Q: The target is prefoldin subunit alpha from an Archaeoglobi archaeon: MEKNESLRALQLLASQAEAIVQQMNVIQGAISEARETIEAMKALEAPSEILYPLGSGVYLQGEVKSAENVLMSVGSGVVVKKSREDAISVLEERIKEMTKRLEELATRYNEISAEVEKIRAQLEEKK

The starting design is an antibody Fv: VH: EVQLQQSGPELVKPGASVKISCKTSGYFFGYNYLYWVKQSLGKSLEWIGGNNPGLNTTTYKQFFKGKATLTVDKSSSTAYMELRSLTSEDSAVYYCARGNTLMNFAMDFWGQGTSVTVSS VL: DIVMTQSQKFMSTSVGDRVSVTCKSSQNLINFLAWYQQKPGQSPKALIYSISNRFSGVPDHFTGSGSGTDFTLTISNVQSADLAEYFCQQGFVRPLTFGGGTKLEIK

Folding the sequences together gives this model.
């Protein structure tokens, strides 16, 4: 009776928490990619040789002729030329926004965790 | 790739204190628990307690409340355990491990362990 | 505190055998039961959560079963790499507690 209601509640909470973790994983991946891109831009020198991947382990040789400016996607299919410094600043701001989103999701996940602990305590009392 | 990297071995005198670190990477340090576990030579594993950094909460097994102090530094994604008033009974390997709510608080990732040896 | 009992401290088996490690809890755990493997000189490694779910990368010759207060880790087709100590753990109530361990020897 009450045990079955508590087990259903635990299952529902687990489903909600799983959805939150999936969202956090996507955002963490985006943050990691943005950080790697910042480091690559900081380390980029010109002129320098590069390998352009075609896929399946096949590469073209190329050359970076200038590293002062980059082309940056800003949404809706729009690509904008920016200085390397400005592009880094944009990515740093995107990381801040994504980190704030992670904090919000983590708060919700932890609230679910606290509710699981509460249900567990109720079940222990009834034995 | 979740990783928990602990500080190195400690050899200490009775009565001293030691502080062990556990640096996390590969996940957001703001959710789940980070637990500490003691393993004395030839003995089982004993849960000490842990932190949930996102909730700013700390929990202890009652026995360890006077022995261990568990803290976190969110800016470095690092957890700490300080053991005080050390005796030979505190000689053990100490692990940090992540408790996972989705896995019914199973410890899905473990640090490599930190050996603490208390000798006169 | 929930007492977790692994009645066999040592088990000896041969490559290719099927072995069962048992764990008994002093209270109903629902499904808050996990298994760990600890090889000599290493930290514990997560094997099973919620009675029967394998962690990623765990070979399928490890299976978990049981309910309530009685739980089993079964190792089918034992391999030499399975030489380890196995611990059960309850996640139901604090303090979290472990079984005393079962050392599996391969003869």
């Amino acid at each position: 009776m009450e045990k079955n209601e508590s087990l259903r509640a635990l299952q529902l909470l687990a489903s909600q928490a799983e959805a939150i973790v999936q969202q956090m994983n996507v955002i963490q991946g985006a943050i990691s990619e943005a950080r790697e891109t910042i480091e690559a831009m900081k380390a980029l020198e010109a002129p320098s040789e590069i390998l352009y991947p075609l896929g399946s382990g096949v590469y073209l040789q190329g050359e970076v002729k200038s590293a002062e400016n980059v082309l940056m996607s800003v949404g809706s299919g729009v690509v904008v030329k920016k200085s390397r410094e400005d592009a880094i600043s944009v990515l740093e701001e995107r990381i801040k926004e994504m980190t704030k989103r992670l904090e919000e999701l983590a708060t919700r996940y932890n609230e679910i965790s606290a509710e699981v602990e509460k249900i567990r305590a109720q079940l222990e009392e009834k034995k | 790739e979740v990783q928990l990297q602990q500080s190195g071995p400690e050899l200490v005198k009775p009565g001293a204190s030691v502080k062990i670190s556990c640096k996390t990477s590969g996940y957001f340090f703001g959710y789940n628990y980070l637990y500490w576990v003691k393993q004395s030579l030839g003995k089982s594993l004993e849960w000490i307690g842990g932190n949930n950094p996102g909730l700013n909460t700390t929990t202890y097994k009652q026995f360890f409340k006077g022995k261990a102090t568990l803290t976190v530094d969110k800016s470095s994604s690092t957890a700490y355990m300080e053991l005080r008033s050390l005796t030979s009974e505190d000689s053990a390997v100490y692990y940090c491990a992540r408790g996972n709510t989705l896995m019914n608080f199973a410890m899905d990732f473990w640090g490599q362990g930190t050996s603490v040896t208390v000798s006169s | 505190d929930i007492v977790m009992t692994q009645s066999q401290k040592f088990m000896s088996t041969s490559v290719g055998d099927r072995v069962s490690v048992t764990c008994k809890s002093s209270q109903n755990l629902i499904n808050f039961l996990a298994w760990y493997q600890q090889k000599p000189g290493q930290s514990p490694k997560a094997l099973i959560y919620s009675i029967s779910n394998r962690f990623s990368g765990v070979p399928d010759h490890f299976t978990g079963s049981g309910s309530g207060t009685d739980f089993t880790l079964t190792i089918s087709n034992v391999q030499s790499a399975d030489l380890a100590e196995y611990f059960c753990q309850q996640g139901f109530v604090r303090p979290l507690t472990f079984g005393g361990g079962t050392k599996l020897e391969i003869k």

How does it sit?

A: All structures and binding effects here are computed, not measured. HC and LC mark the binder's heavy and light chains, each numbered sequentially.

The Fv lies across the target's helices. HC Tyr31 and Leu102 rest against target Tyr109, HC Phe105 and LC Phe92 flank target Arg120, and LC Arg94 forms a salt bridge with target Glu117.

Q: What does HC Thr101 to Ser do?

A: Predicted affinity is about unchanged, so the start remains the running best. Serine keeps the hydrogen bond to target Ser113 but loses packing there and on target Tyr109, suggesting that threonine's methyl adds little.

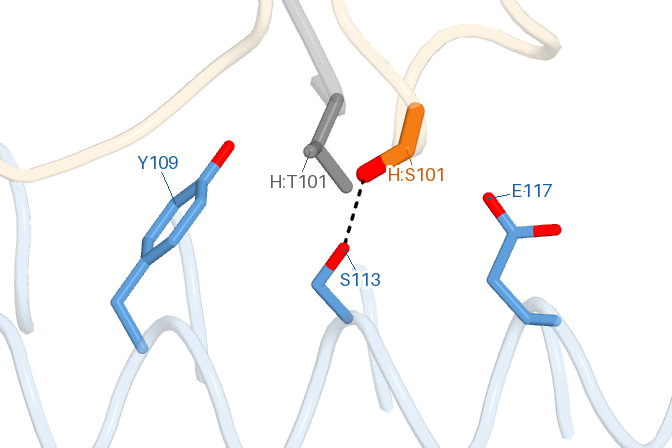
HC Thr101 to Ser near target Tyr109 and Ser113, with the old side chain gray, the new one orange and target residues blue. Only one of the repeated predictions is pictured each time, with dashes for its possible hydrogen bonds; the discussion ignores those that don't recur across predictions.

Q: And HC Leu102 to Gln with HC Phe105 to Arg?

A: Predicted affinity decreases. HC Leu102 lay against target Ala14, Ala17 and Tyr109, and HC Phe105 against target Glu117 and Arg120. The variant has no reliable placement, but a polar amide may suit that nonpolar patch poorly, and arginine may repel target Arg120.

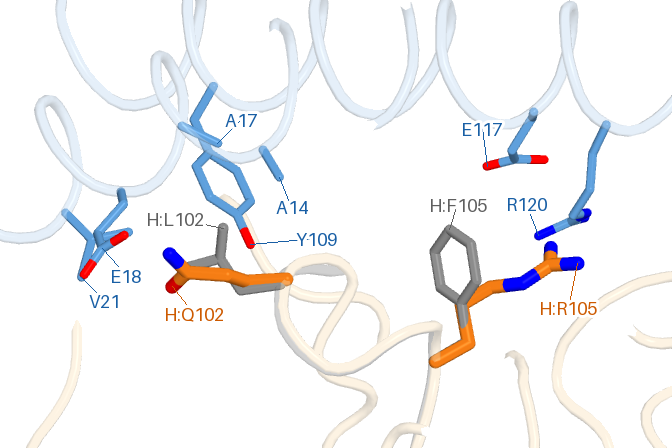
HC Leu102 to Gln and Phe105 to Arg, overlaid on the earlier pose near target Ala14, Tyr109 and Arg120.

Q: What about HC Gly30 to Asn with HC Phe105 to Leu?

A: Predicted affinity increases greatly, making this the running best. HC Asn30 loses glycine's backbone hydrogen bond to target Asn110, while HC Leu105 still touches target Arg120. The pose shifts: HC Phe28 moves onto target Asn25 and Gln28, and HC Tyr31 gains a backbone bond to target Tyr109. The new seating may explain the gain, but neither replacement can be credited alone.

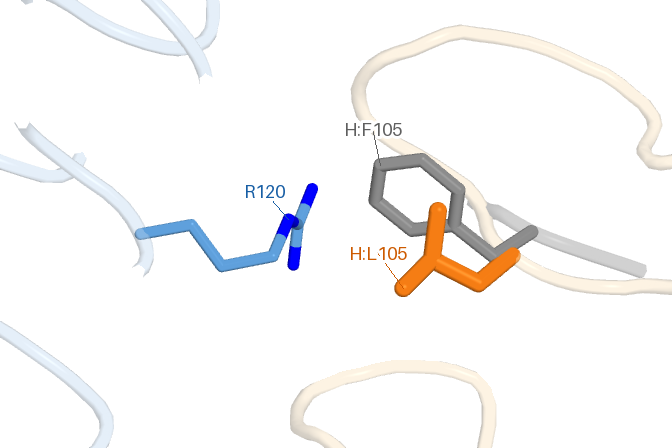
HC Phe105 to Leu beside target Arg120, with the old binder overlaid on the new pose.

Q: How does HC Gly54 to Phe with HC Met103 to Thr fare?

A: It ranks far lower, with no dependable pose. HC Met103 lay along target Leu10, Gln11 and Ala14, which short, branched threonine may not reach. HC Gly54 only grazed target Asn110, where a ring might crowd.

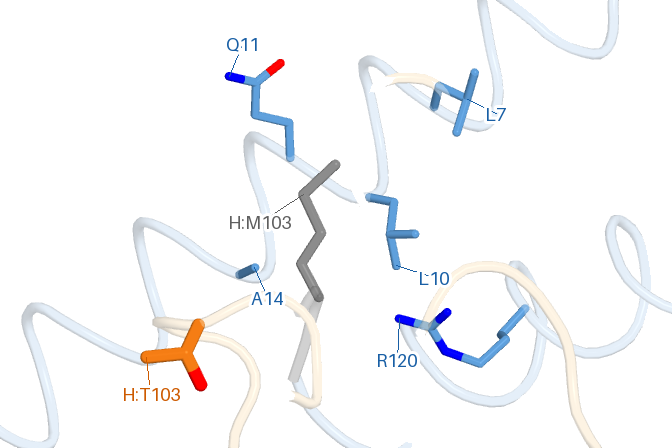
HC Met103 to Thr, overlaid on the earlier pose near target Leu10, Gln11 and Ala14.

Q: And HC Asn52 to Ser with LC Arg94 to Leu?

A: These are expected to reduce affinity sharply. HC Asn52 hydrogen-bonded to target Ser113, and LC Arg94 paired with target Glu117 and Glu124. The new pose is uncertain, but leucine cannot form those salt bridges, and serine may be too short for the hydrogen bond.

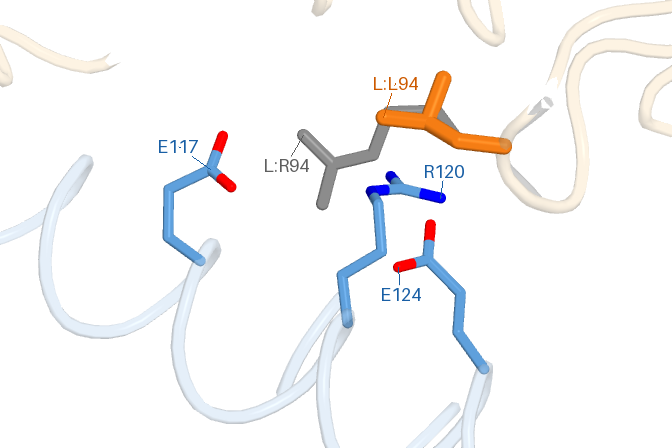
LC Arg94 to Leu, overlaid on the earlier pose near target Glu117, Arg120 and Glu124.

Q: What follows from HC Met103 to Gln with LC Gln27 to Lys?

A: The variant comes out far behind in the prediction. HC Gln103 loses methionine's packing and its backbone bond to target Arg120, and the pose shifts, taking HC Leu102 off target Ser113 and Val116. LC residue 27 only brushes target Lys127 either way, so the HC replacement seems the likelier cause.

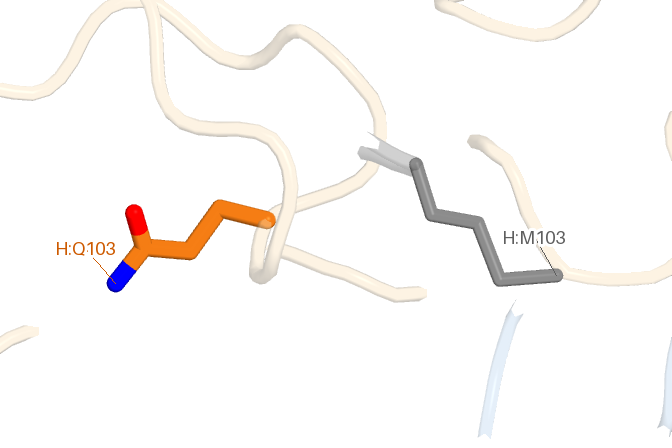
HC Met103 to Gln, with the old binder overlaid on the new pose and no target residue close enough to draw.

Q: And LC Phe92 to Leu alone?

A: It is inferior by the score. The backbone bond to target Arg120 survives, but contact with target Leu7 disappears, probably because leucine lacks the ring's reach.

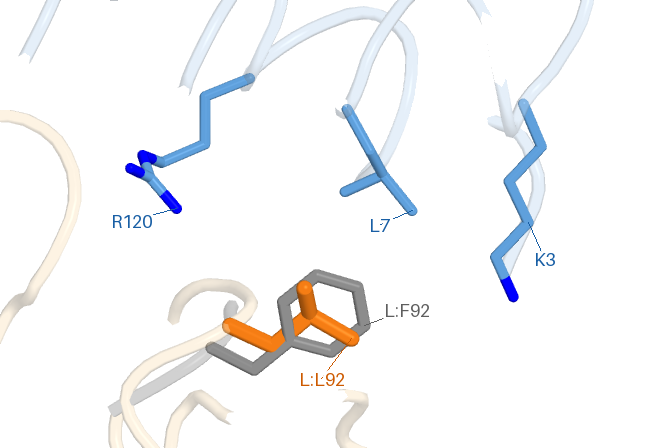
LC Phe92 to Leu near target Lys3, Leu7 and Arg120.

Q: What does HC Tyr31 to Ala do?

A: It is expected to enhance affinity and joins the running best. Alanine gives up target Met24 and Ala106 but keeps the packing and backbone bond at target Tyr109. HC Phe28 gains contact with target Leu102, and HC Gly54 a backbone bond to target Asn110, so removing bulk may let neighbors settle.

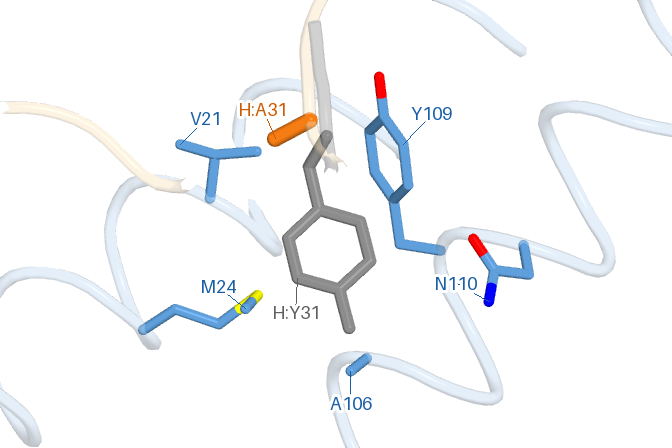
HC Tyr31 to Ala near target Met24, Ala106 and Tyr109.

Q: How about HC Tyr33 to Arg, Leu55 to Tyr and Leu105 to Ile?

A: Predicted affinity decreases steeply. HC Tyr33 bonded to target Glu117, HC Leu55 covered target Asn110, Ser113 and Ala114, and HC Leu105 met target Arg120. Without a trustworthy new pose, the contacts cannot identify the cause.

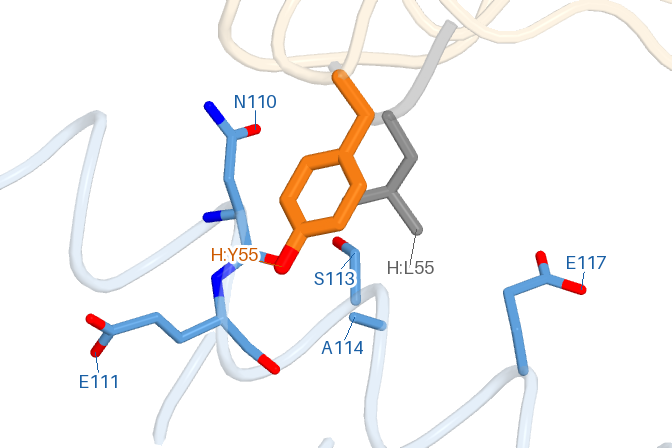
HC Leu55 to Tyr near target Asn110, Ser113 and Ala114.

Q: And HC Tyr33 to Val, HC Leu102 to Met and LC Phe32 to Gly?

A: This variant ranks much lower. HC Met102 keeps leucine's contacts and adds target Ala14 and Ala17, but HC Val33 loses the hydrogen bond to target Glu117, and LC Gly32 a faint touch on target Leu7. Backbone bonds from HC Gly54 and Met103 also vanish, and these losses plausibly outweigh the added packing.

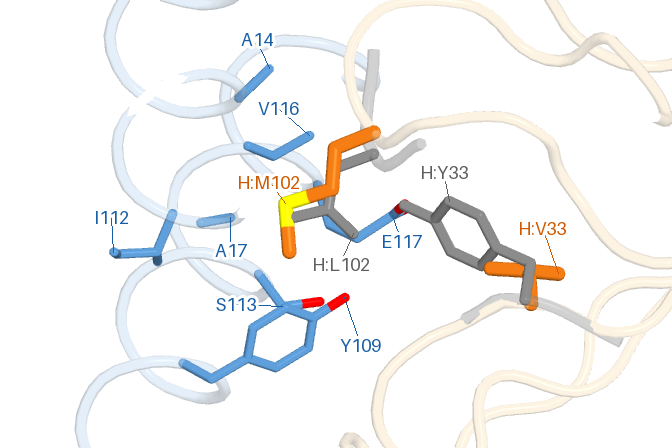
HC Leu102 to Met and Tyr33 to Val near target Ala14, Tyr109 and Glu117.

Q: What about HC Met103 to Tyr?

A: It is far inferior by the score, and its placement is unresolved. Flexible methionine fitted against target Leu10 and Gln11, with a backbone bond to target Arg120. The loop as it stands may not accommodate a rigid ring.

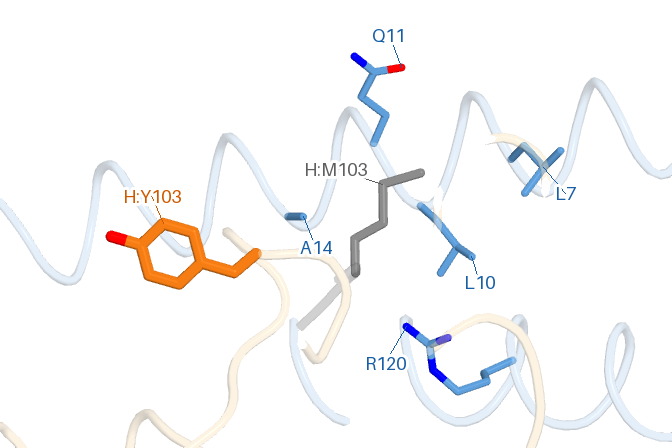
HC Met103 to Tyr, overlaid on the earlier pose near target Leu10, Gln11 and Arg120.

Q: And HC Phe28 to Asp with LC Phe32 to Arg?

A: The pair is expected to reduce affinity greatly. HC Phe28 nestled among target Met24, Asn25, Gln28 and Leu102, while LC Phe32 skimmed target Leu7. No clear pose emerges, but putting charges against these partly nonpolar surfaces is probably costly.

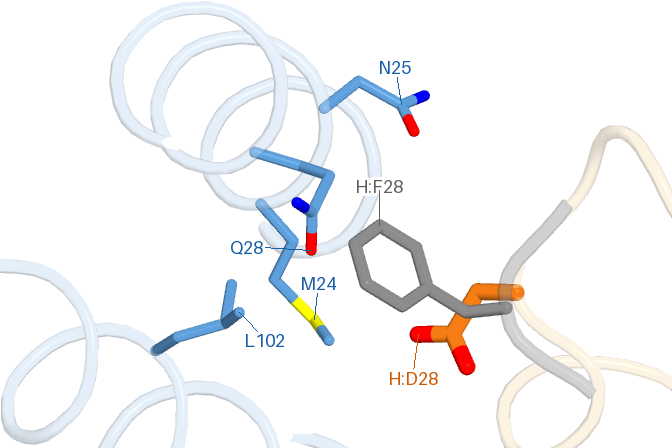
HC Phe28 to Asp, overlaid on the earlier pose near target Met24, Asn25, Gln28 and Leu102.

Q: What happens with HC Gly54 to Ala, Asn100 to Pro and Met103 to Tyr?

A: This comes out ahead in the prediction and becomes the running best. HC Tyr103 keeps methionine's contacts and adds target Ala14. HC Ala54 trades the bond to target Asn110 for packing on target Tyr109. HC Leu102 regains target Ala14 and Ala17, though HC Tyr33 leaves target Glu117. Like the asparagine before it, HC Pro100 makes no lasting contact, but it may shape the loop for the tyrosine that fared badly alone.

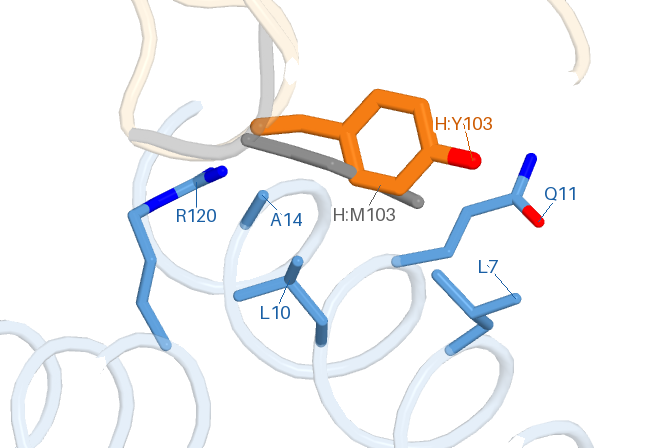
HC Met103 to Tyr near target Leu10, Gln11, Ala14 and Arg120.

Q: And HC Phe28 to Ser, HC Leu55 to Trp and LC Val93 to Tyr?

A: Predicted affinity decreases greatly. HC Ser28 loses target Met24, Asn25 and Gln28. HC Trp55 exchanges target Ser113 for Glu117, and LC Tyr93 adds target Arg120. The pose shifts, breaking bonds from HC Ala31 to target Tyr109 and HC Asn52 to target Ser113, and the added bulk apparently cannot compensate.

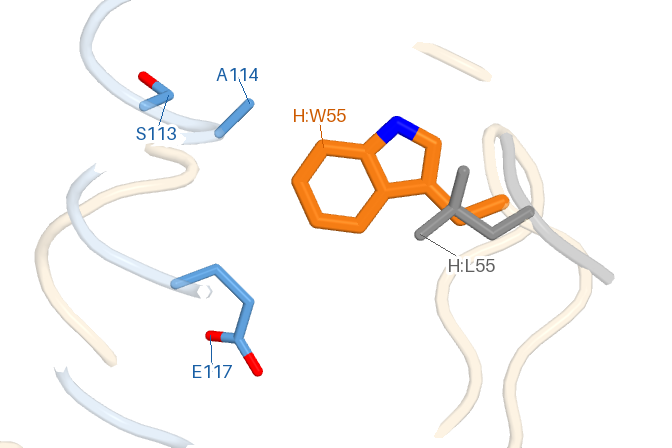
HC Leu55 to Trp near target Ser113, Ala114 and Glu117, with the old binder overlaid on the new pose.

Q: What about HC Ala31 to Met?

A: It ranks about level, so alanine stays. Methionine keeps the hold on target Tyr109 and adds target Val21, Met24 and Ala106. The contacts do not explain why this brings no gain.

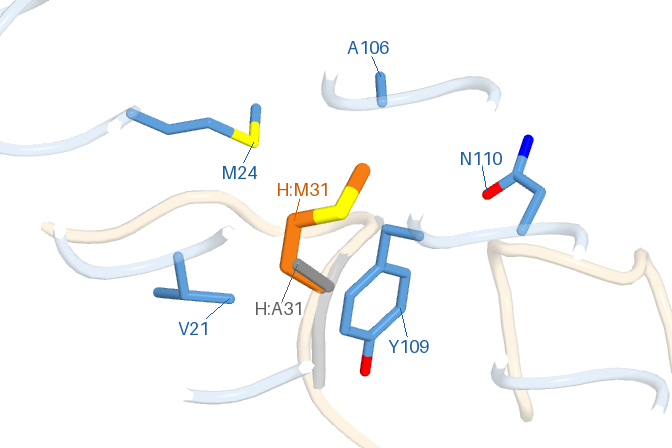
HC Ala31 to Met near target Val21, Met24, Ala106 and Tyr109.

Q: And HC Ala54 to Gly with HC Thr101 to Ser?

A: The prediction is roughly a tie, and the running best stands. HC Gly54 swaps packing on target Tyr109 for the backbone bond to target Asn110, while HC residue 101 has no stable contact either way. This suggests HC Ala54 is not essential to the earlier gain.

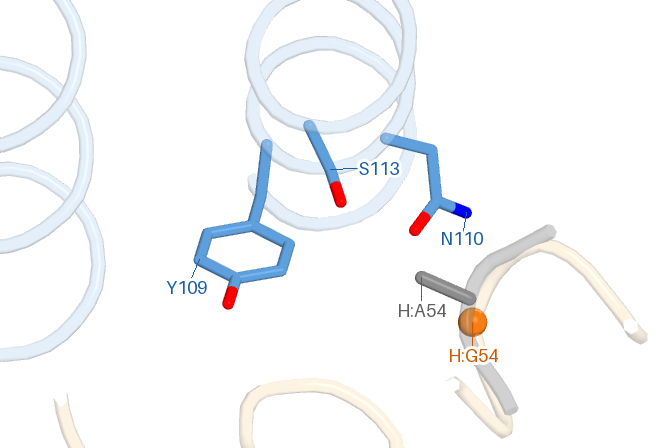
HC Ala54 to Gly near target Tyr109, Asn110 and Ser113.

Q: How does HC Leu102 to Thr with LC Phe92 to Asp fare?

A: It falls far behind in the prediction. HC Leu102 spanned target Ala14, Ala17, Tyr109, Ser113 and Val116, and threonine retains only the last. LC Asp92 gains a salt bridge to target Lys127, but both positions lose backbone bonds to target Arg120, probably a poor exchange.

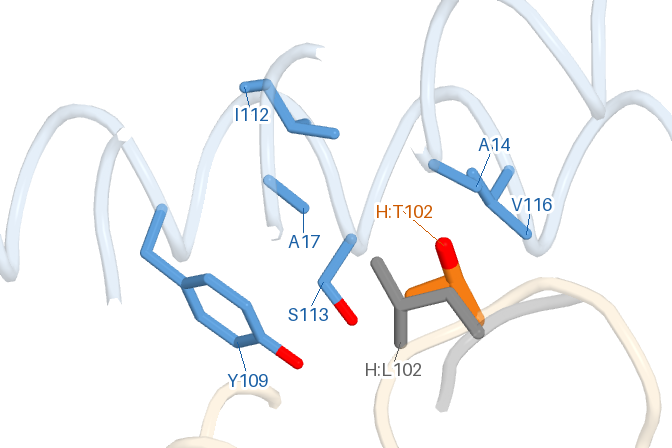
HC Leu102 to Thr near target Ala14, Ala17, Tyr109 and Val116.

Q: Which design is best overall?

A: The one carrying HC Asn30, Ala31, Ala54, Pro100, Tyr103 and Leu105 ranks far higher than the start, with a confidently predicted interface: VH: EVQLQQSGPELVKPGASVKISCKTSGYFFNANYLYWVKQSLGKSLEWIGGNNPALNTTTYKQFFKGKATLTVDKSSSTAYMELRSLTSEDSAVYYCARGPTLYNLAMDFWGQGTSVTVSS VL: DIVMTQSQKFMSTSVGDRVSVTCKSSQNLINFLAWYQQKPGQSPKALIYSISNRFSGVPDHFTGSGSGTDFTLTISNVQSADLAEYFCQQGFVRPLTFGGGTKLEIK

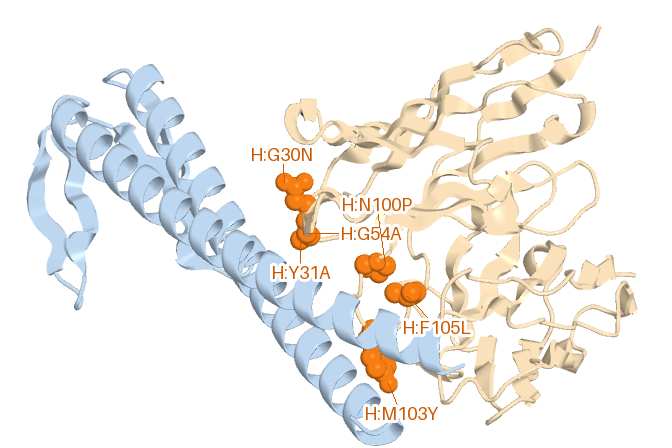
The final complex, with the target pale blue, the binder pale orange and side chains that differ from the start as orange spheres.

Q: What does this target want from a binder?

A: The predictions favor hydrophobic side chains along its helices: HC Leu102 between target Ala14 and Tyr109, HC Phe28 by target Met24, and HC Leu105 on target Arg120. HC position 103 suits methionine, or tyrosine in designs carrying HC Pro100. At HC position 31 alanine suffices, and LC position 92 prefers phenylalanine to leucine. The favored polar anchors are backbone bonds to target Arg120, HC Asn52 at target Ser113, and a positive LC Arg94 between target Glu117 and Glu124.

The predictions disfavor shrinking the main hydrophobic side chains to polar or charged ones and removing those salt bridges, although most of that evidence comes from combined replacements.